# Antibody Fv swaps against a tail terminator

The target was the tail terminator from unclassified Caudoviricetes, possibly a single domain of it.

Target sequence: MVDKHITYSDIERDSLASAFSFVMDYVDEFEAPTIAIVGYRRYSSEDDLADDTGGELMFSVSVSGDVN

Starting design, numbered sequentially along each chain: VH: EVQLQQSGPDLVKPGASVKISCKTSGYTSTVYEMHWVKQSHGKSLEWIGGIFPEVGITSYNQKFKDKATMTVDKSSSTGYMELRSLTSEDSAVYYCTRIDPRSKSGDGFLYWGQGTLVTVSS VL: DIQMTQTTSSLSASLGDRVTITCSASQGIGNYLNWYQQKPDGTVKLLIYYASNLASGVPSRFSGSGSGTDYSLTISNLEPEDIATYYCQQSLVTPWTFGGGTKLEIK

A model of the two together, with the target as the first chain:
Amino acid sequence: MVDKHITYSDIERDSLASAFSFVMDYVDEFEAPTIAIVGYRRYSSEDDLADDTGGELMFSVSVSGDVN
Amino acid sequence: EVQLQQSGPDLVKPGASVKISCKTSGYTSTVYEMHWVKQSHGKSLEWIGGIFPEVGITSYNQKFKDKATMTVDKSSSTGYMELRSLTSEDSAVYYCTRIDPRSKSGDGFLYWGQGTLVTVSS
Amino acid sequence: DIQMTQTTSSLSASLGDRVTITCSASQGIGNYLNWYQQKPDGTVKLLIYYASNLASGVPSRFSGSGSGTDYSLTISNLEPEDIATYYCQQSLVTPWTFGGGTKLEIK
Repeated sequence: MVDKHITYSDIERDSLASAFSFVMDYVDEFEAPTIAIVGYRRYSSEDDLADDTGGELMFSVSVSGDVN
Repeated sequence: EVQLQQSGPDLVKPGASVKISCKTSGYTSTVYEMHWVKQSHGKSLEWIGGIFPEVGITSYNQKFKDKATMTVDKSSSTGYMELRSLTSEDSAVYYCTRIDPRSKSGDGFLYWGQGTLVTVSS
Repeated sequence: DIQMTQTTSSLSASLGDRVTITCSASQGIGNYLNWYQQKPDGTVKLLIYYASNLASGVPSRFSGSGSGTDYSLTISNLEPEDIATYYCQQSLVTPWTFGGGTKLEIK
């Protein structure tokens, strides 16, 4: 009766392919899911961040929606 | 070193509101997210919600949806949580937390503030 | 909501002991299981993430294991600083939920 909004997520996917694999694991639990993939850079230190050196592209992934 | 510094303890009257701040220093990710956790005396930890402005997600535990409001000021690296219409049930320690993708923590809360004691007295 | 259960609320052990704390989820959580240590002063620290990965700066005497619904935290050589309460937490699906905690005392 009461709709329940839930989100499956993983912030540390190291490739787009692995982010989609996460989506495929959970997407079928929803009739109309929202899927978000957000790229970000991960740095080892503040100096590396300031110099934009050694940044590793990572992906945050989420699958969300109302469930019965 | 990453540090989360929370505002000091609050003693408040029933029906009032309180706004807790959490300032982050030393964080090296281009992604901002922050979560809030409640611990009543002698009880377990409860996730209140999380805010992730880059994807437009603000997610509340339904238990706290009508109690708490989370906001962020990215320019000062400060998150806020306001608790409204306070009752004795809201007396607790409140923690801010952050995930750190730099250290490969998954969705684990790697960084914790020192906690803010809120005491509601009549 | 996923219920996280730590059936042992308190336990006592001797220095040097191997201690295992268990945690179960009401449904499969895909190894999205984290362990936290809360010291008596309220300080909270991440120990283990994704069921078995050691968080940065955590001593190697801590380890995590399990899959599906059943997970464990093991301390292999108990030291005095390990006096704390230990919480499991699932981070797969919202609302994220914690176990009730296991208080570890050294006798």

All structures and changes in binding described here were computed, not measured.

## Candidate 1: VH S103R

VH S103R was logged, and predicted affinity for the target worsened sharply. The serine, in CDR-H3, had only grazed target E12. An arginine might have been expected to pair with that glutamate, but the variant could not be placed reliably on the target, so no contacts were available to explain the loss. The starting sequence remained the working design.

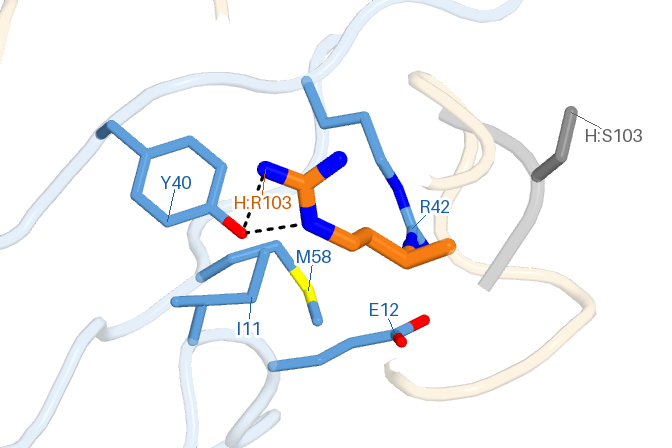
VH S103R near target I11, E12, Y40, R42 and M58, with the old side chain in gray, the new one in orange and target residues in blue. Only one of the repeated predictions is pictured each time, with dashes for its possible hydrogen bonds; a bond that most other predictions lack is treated as absent in the text.

## Candidate 2: VH D100Y

The binder with VH D100Y was a far weaker predicted hit than the working design. This CDR-H3 aspartate had made only glancing contact with target E12, and the tyrosine version had no dependable pose. Trading a small acid for a bulky ring may have disturbed the loop's shape. The swap was dropped.

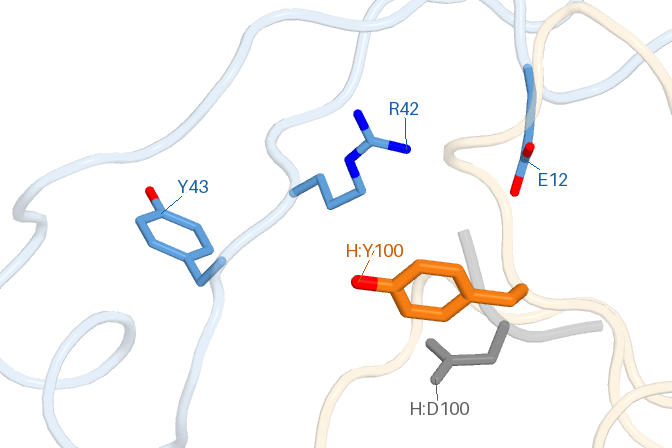
VH D100Y laid onto the earlier pose, with target E12, R42 and Y43.

## Candidate 3: VL L92S

Our model estimated that VL L92S greatly diminished binding. The CDR-L3 leucine had nestled against target Y8, F22 and Y26, an aromatic patch formed by a strand and a helix, while its backbone hydrogen-bonded to that of target S9. Serine left the pose uncertain, probably because a small polar side chain could not cover those rings. The leucine stayed.

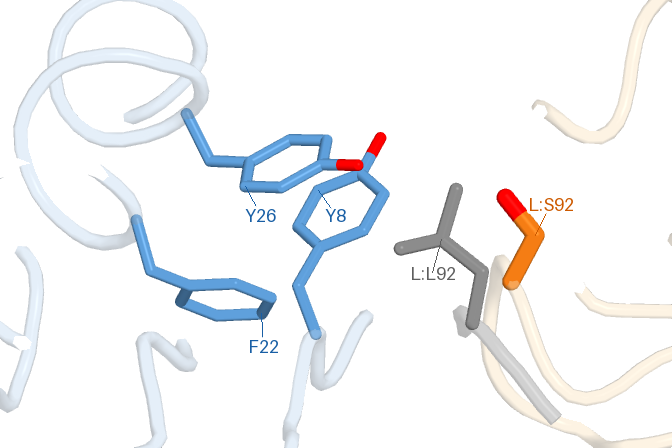
VL L92S beside target Y8, F22 and Y26.

## Candidate 4: VL L92I and V93Y

In a quick computational pass, VL L92I with V93Y seemed to hurt binding badly. VL L92 had filled the aromatic patch, and V93 had rested on target I6 and Y8. The variant yielded no trustworthy complex. Isoleucine branches closer to the backbone than leucine, and tyrosine is much larger than valine, so either could have spoiled the fit. Neither was kept.

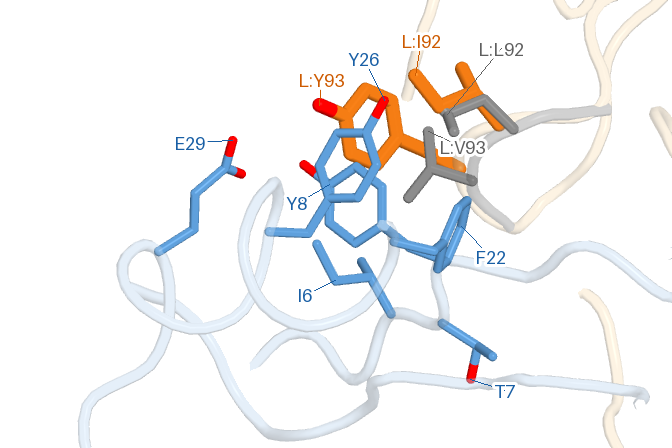
VL L92I and V93Y laid onto the earlier pose, with target I6, T7, Y8, F22, Y26 and E29.

## Candidate 5: VH K104D and VL T94A

With VH K104D and VL T94A, the binder was predicted to hold the target far less firmly. VH K104 had lain against target R42, a like charge, while VL T94 had hydrogen-bonded to the backbone of target T7 through both its main chain and its side chain. Aspartate removed the charge conflict on paper, but alanine gave up the threonine hydroxyl. No reliable pose emerged, the effects could not be separated, and both swaps were discarded.

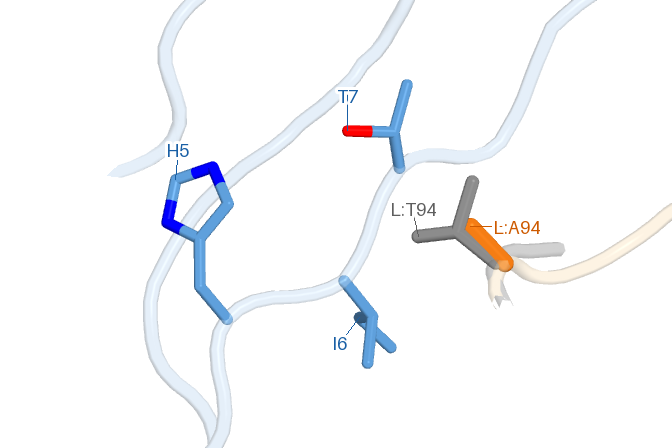
VL T94A laid onto the earlier pose, with target H5, I6 and T7.

## Candidate 6: VH R102F and VL L92W

VH R102F and VL L92W were logged together, and computed affinity fell steeply. VH R102 had only brushed target R42 and Y43, whereas VL L92 had sat firmly on the aromatic patch. The variant's placement was uncertain. Tryptophan may have been too large for the patch, although the changed CDR-H3 could also have been responsible. The working design stood.

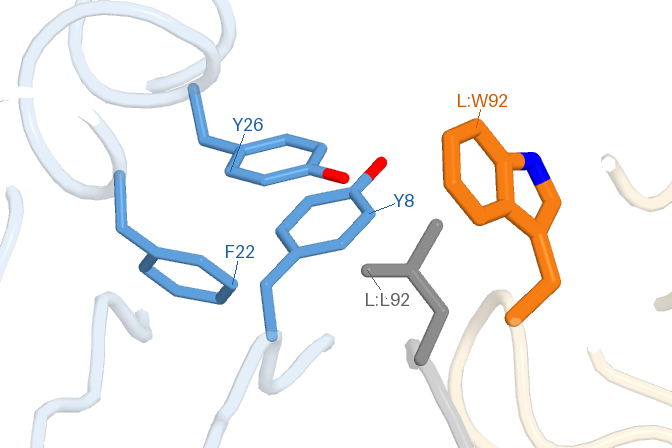
VL L92W beside target Y8, F22 and Y26.

## Candidate 7: VL L92G

The binder with VL L92G was predicted to be a much weaker hit than the working design. Glycine removed the side chain that had covered target Y8, F22 and Y26, and no credible pose remained. Together with the serine result, this suggested that the ability to bond to target S9 through the backbone was not enough without hydrophobic bulk. The swap was rejected.

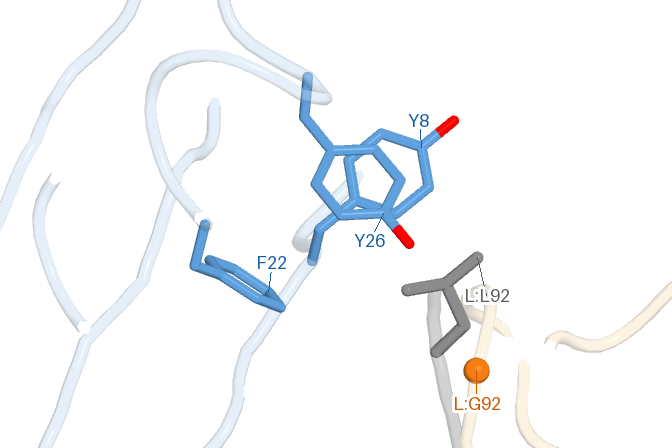
VL L92G beside target Y8, F22 and Y26.

## Candidate 8: VH P101L and S103R

Our model estimated that VH P101L with S103R boosted binding. The proline had leaned on target Y40 and made a backbone hydrogen bond to target R42. Leucine lost that bond but kept Y40 and reached target I11, both suitable partners for a nonpolar side chain. VH R103 only skimmed target E12 and R42, and VH Y27 gained contact with target E46.

Since S103R alone had fared so poorly, removing the rigid proline may have let the loop accommodate the arginine. P101L was never tried by itself. The pair entered the working design.

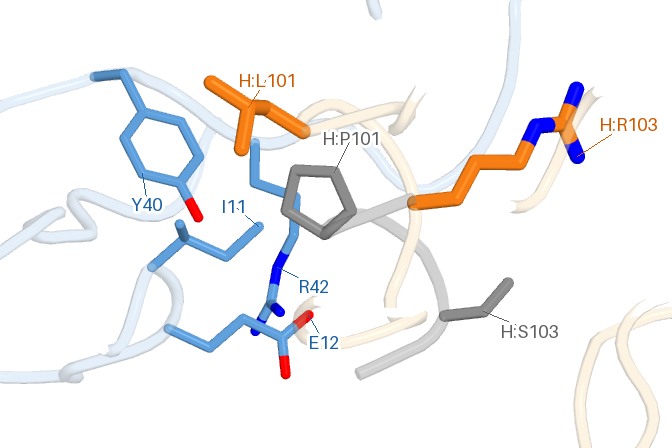
VH P101L and S103R with target I11, E12, Y40 and R42.

## Candidate 9: VH F109K

A quick modelling pass suggested that VH F109K helped binding greatly. The CDR-H3 phenylalanine had made no lasting target contact. Lysine lay against target I11 and E12 and formed a salt bridge with E12, its hydrocarbon stem and charged tip suiting a loop with neighbouring nonpolar and acidic residues.

The pose also shifted. VH F52 met target V38, and VH R102 settled against target Y43 and formed a salt bridge with target D52. VH K104 left the like-charged target R42, while VH Y27 lost target E46. The gain probably reflected this rearrangement as well as the lysine's own contacts. F109K joined the working design.

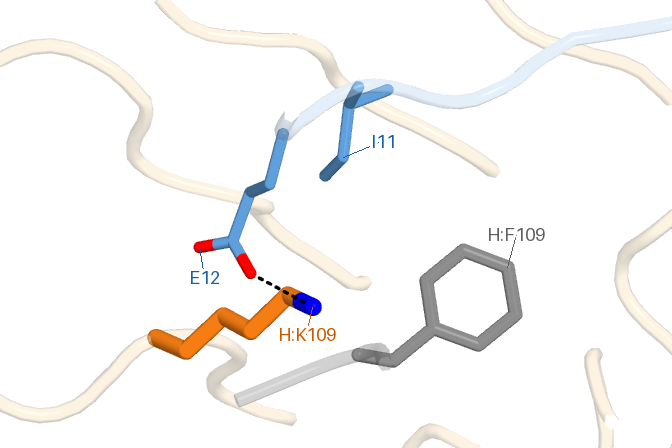
VH F109K with target I11 and E12, the old binder laid onto the new pose.

## Candidate 10: VH R103S

With the reversion VH R103S, the modelled binder held the target less firmly. In the shifted pose, the arginine had formed a salt bridge with target E12, lain along target R42 despite their like charges, and paired its backbone with that of target Y43. Serine barely reached R42 and Y43. VH L101 regained target I11, but VH R102 slipped off target Y43 and VH K104 off target S45 and E46.

The arginine was retained. Harmful in the starting sequence and useful here, it apparently depended on the surrounding loop.

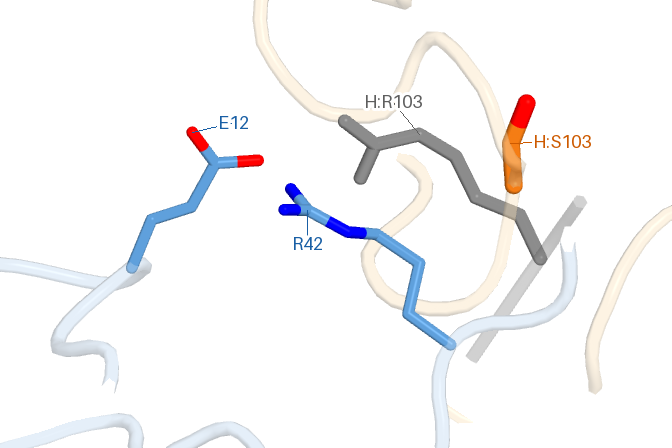
VH R103S with target E12 and R42.

## Candidate 11: VH I99T

VH I99T was logged, and predicted affinity worsened. Both side chains, at the base of CDR-H3, only grazed target I11. With threonine, however, VH R103 lost its packing against target R42 and VH K109 lost target I11. The larger, nonpolar isoleucine may have helped position these neighbours, and it stayed.

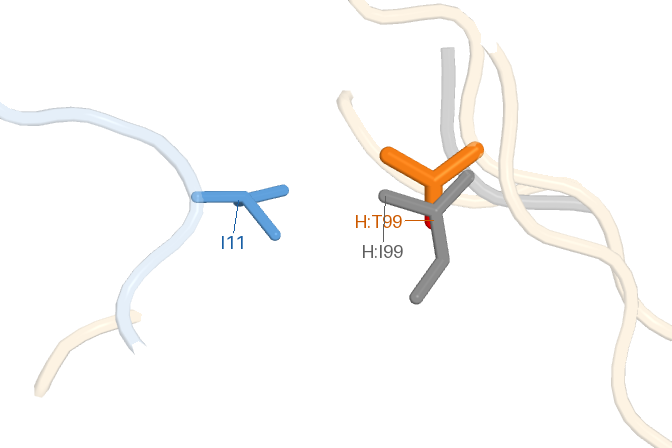
VH I99T beside target I11.

## Candidate 12: VH I57T and S105D

The binder with VH I57T and S105D was a stronger predicted hit than the working design. In CDR-H2, I57 had just brushed target A36, and threonine made no persistent contact. In CDR-H3, D105 kept the serine's backbone hydrogen bond with target Y43, added a salt bridge with target R42 and rested against target S44. VH K104 also reached target L49.

An acid beside R42 was the likelier source of the gain, especially with the positive VH R103 close by, but neither swap was tested alone. Both were carried into the working design.

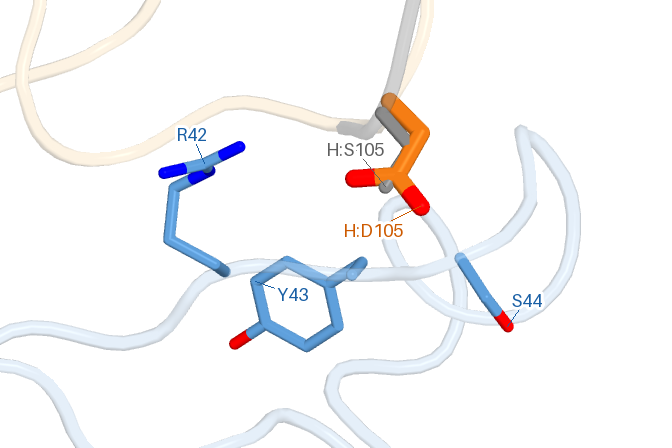
VH S105D with target R42, Y43 and S44.

## Candidate 13: VH L110I

Our model estimated that VH L110I left binding about the same. Neither leucine nor isoleucine engaged the target steadily from this CDR-H3 position, which was consistent with a conservative swap away from the contact surface. It was not adopted.

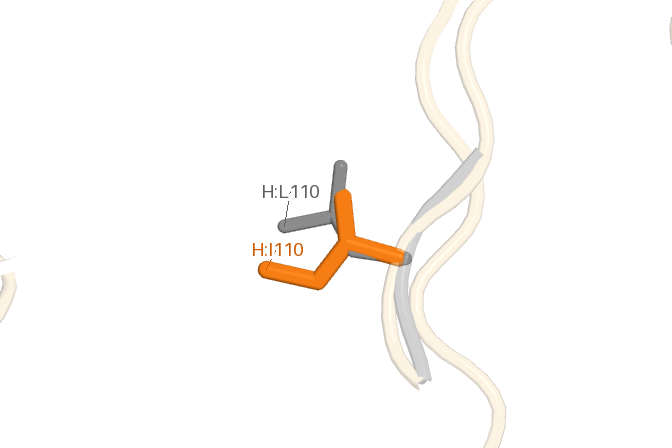
VH L110I, with no target residue close enough to be drawn.

## Candidate 14: VH E33Q and E54N

On a quick computed pass, VH E33Q with E54N seemed binding-neutral. In CDR-H1, E33 had grazed target I11, and glutamine grazed target I11 and S60. Position 54, in CDR-H2, stayed out of steady contact. VH R102 traded its hydrogen bond to target Y43 for one to the backbone of target L49, and VH K104 lost its hold on both residues. Neither acid had formed a salt bridge with the target, which may explain why neutralizing them mattered little. The working design was unchanged.

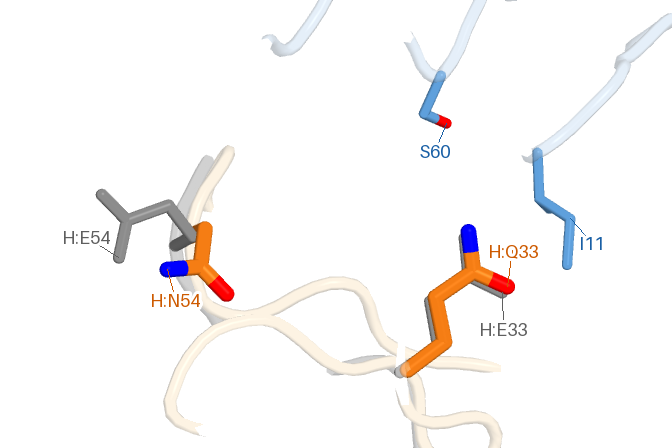
VH E33Q and E54N with target I11 and S60.

## Candidate 15: VH L110I and VL S91D

With VH L110I and VL S91D, the binder was expected to hold the target less firmly. VH position 110 again made no steady contact, and VL position 91, in CDR-L3, only skimmed target S9 before and after. VH V55 gained target V38 and VH K104 formed a salt bridge with target E56, but VH R102 lost target Y43 and D52.

Because L110I alone had been neutral, S91D was the probable cause, though its own contacts did not show why. Neither swap was kept.

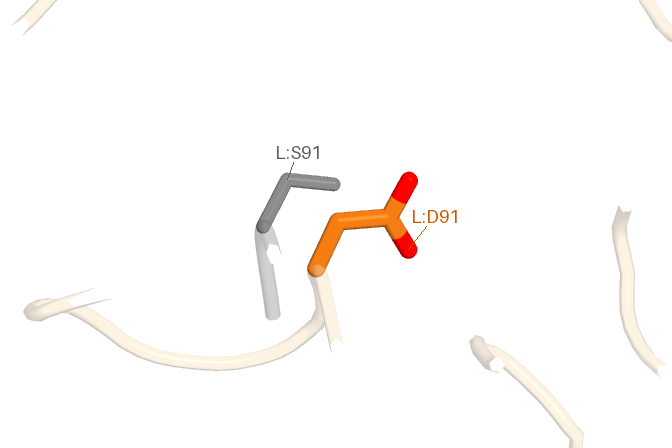
VL S91D, with no target residue close enough to be drawn.

## The final design

Candidate 12 was the best overall, carrying VH I57T, P101L, S103R, S105D and F109K with VL unchanged. It was predicted to bind far better than the starting design, and its interface was modelled with confidence.

Final sequence: VH: EVQLQQSGPDLVKPGASVKISCKTSGYTSTVYEMHWVKQSHGKSLEWIGGIFPEVGTTSYNQKFKDKATMTVDKSSSTGYMELRSLTSEDSAVYYCTRIDLRRKDGDGKLYWGQGTLVTVSS VL: DIQMTQTTSSLSASLGDRVTITCSASQGIGNYLNWYQQKPDGTVKLLIYYASNLASGVPSRFSGSGSGTDYSLTISNLEPEDIATYYCQQSLVTPWTFGGGTKLEIK

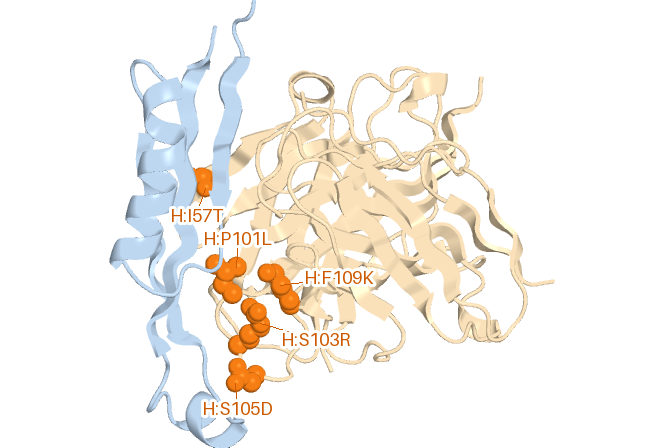
The final complex, with the target in pale blue, the binder in pale orange and side chains that differ from the start as orange spheres.

## What the predictions favored against this target

On the VL side, the predictions favored keeping L92 on target Y8, F22 and Y26, flanked by the compact V93 on target I6 and Y8 and by T94 bonded to the backbone of target T7. VL Y32, bonded to target D10 and R13, and VL D1, paired with target K4, completed this face but were never varied.

On the VH side, they favored a CDR-H3 matched to the target's charges: basic K109 and R103 for target E12, basic R102 for target D52, and acidic D105 for target R42. The long VH K104 spanned target Y43, S45, E46 and L49. Nonpolar VH V31 and L101 covered target Y40, VH F52 covered target V38, and VH I99 appeared to support the loop.

The predictions argued against shrinking VL L92, placing tyrosine at VH 100 or threonine at VH 99, and introducing VH R103 into the otherwise unchanged starting loop. An acid at VL 91 was probably unfavorable too. Isoleucine or tryptophan at VL 92 and the swaps at VL 93, VL 94, VH 102 and VH 104 lost only in pairs, so their individual costs remained unknown.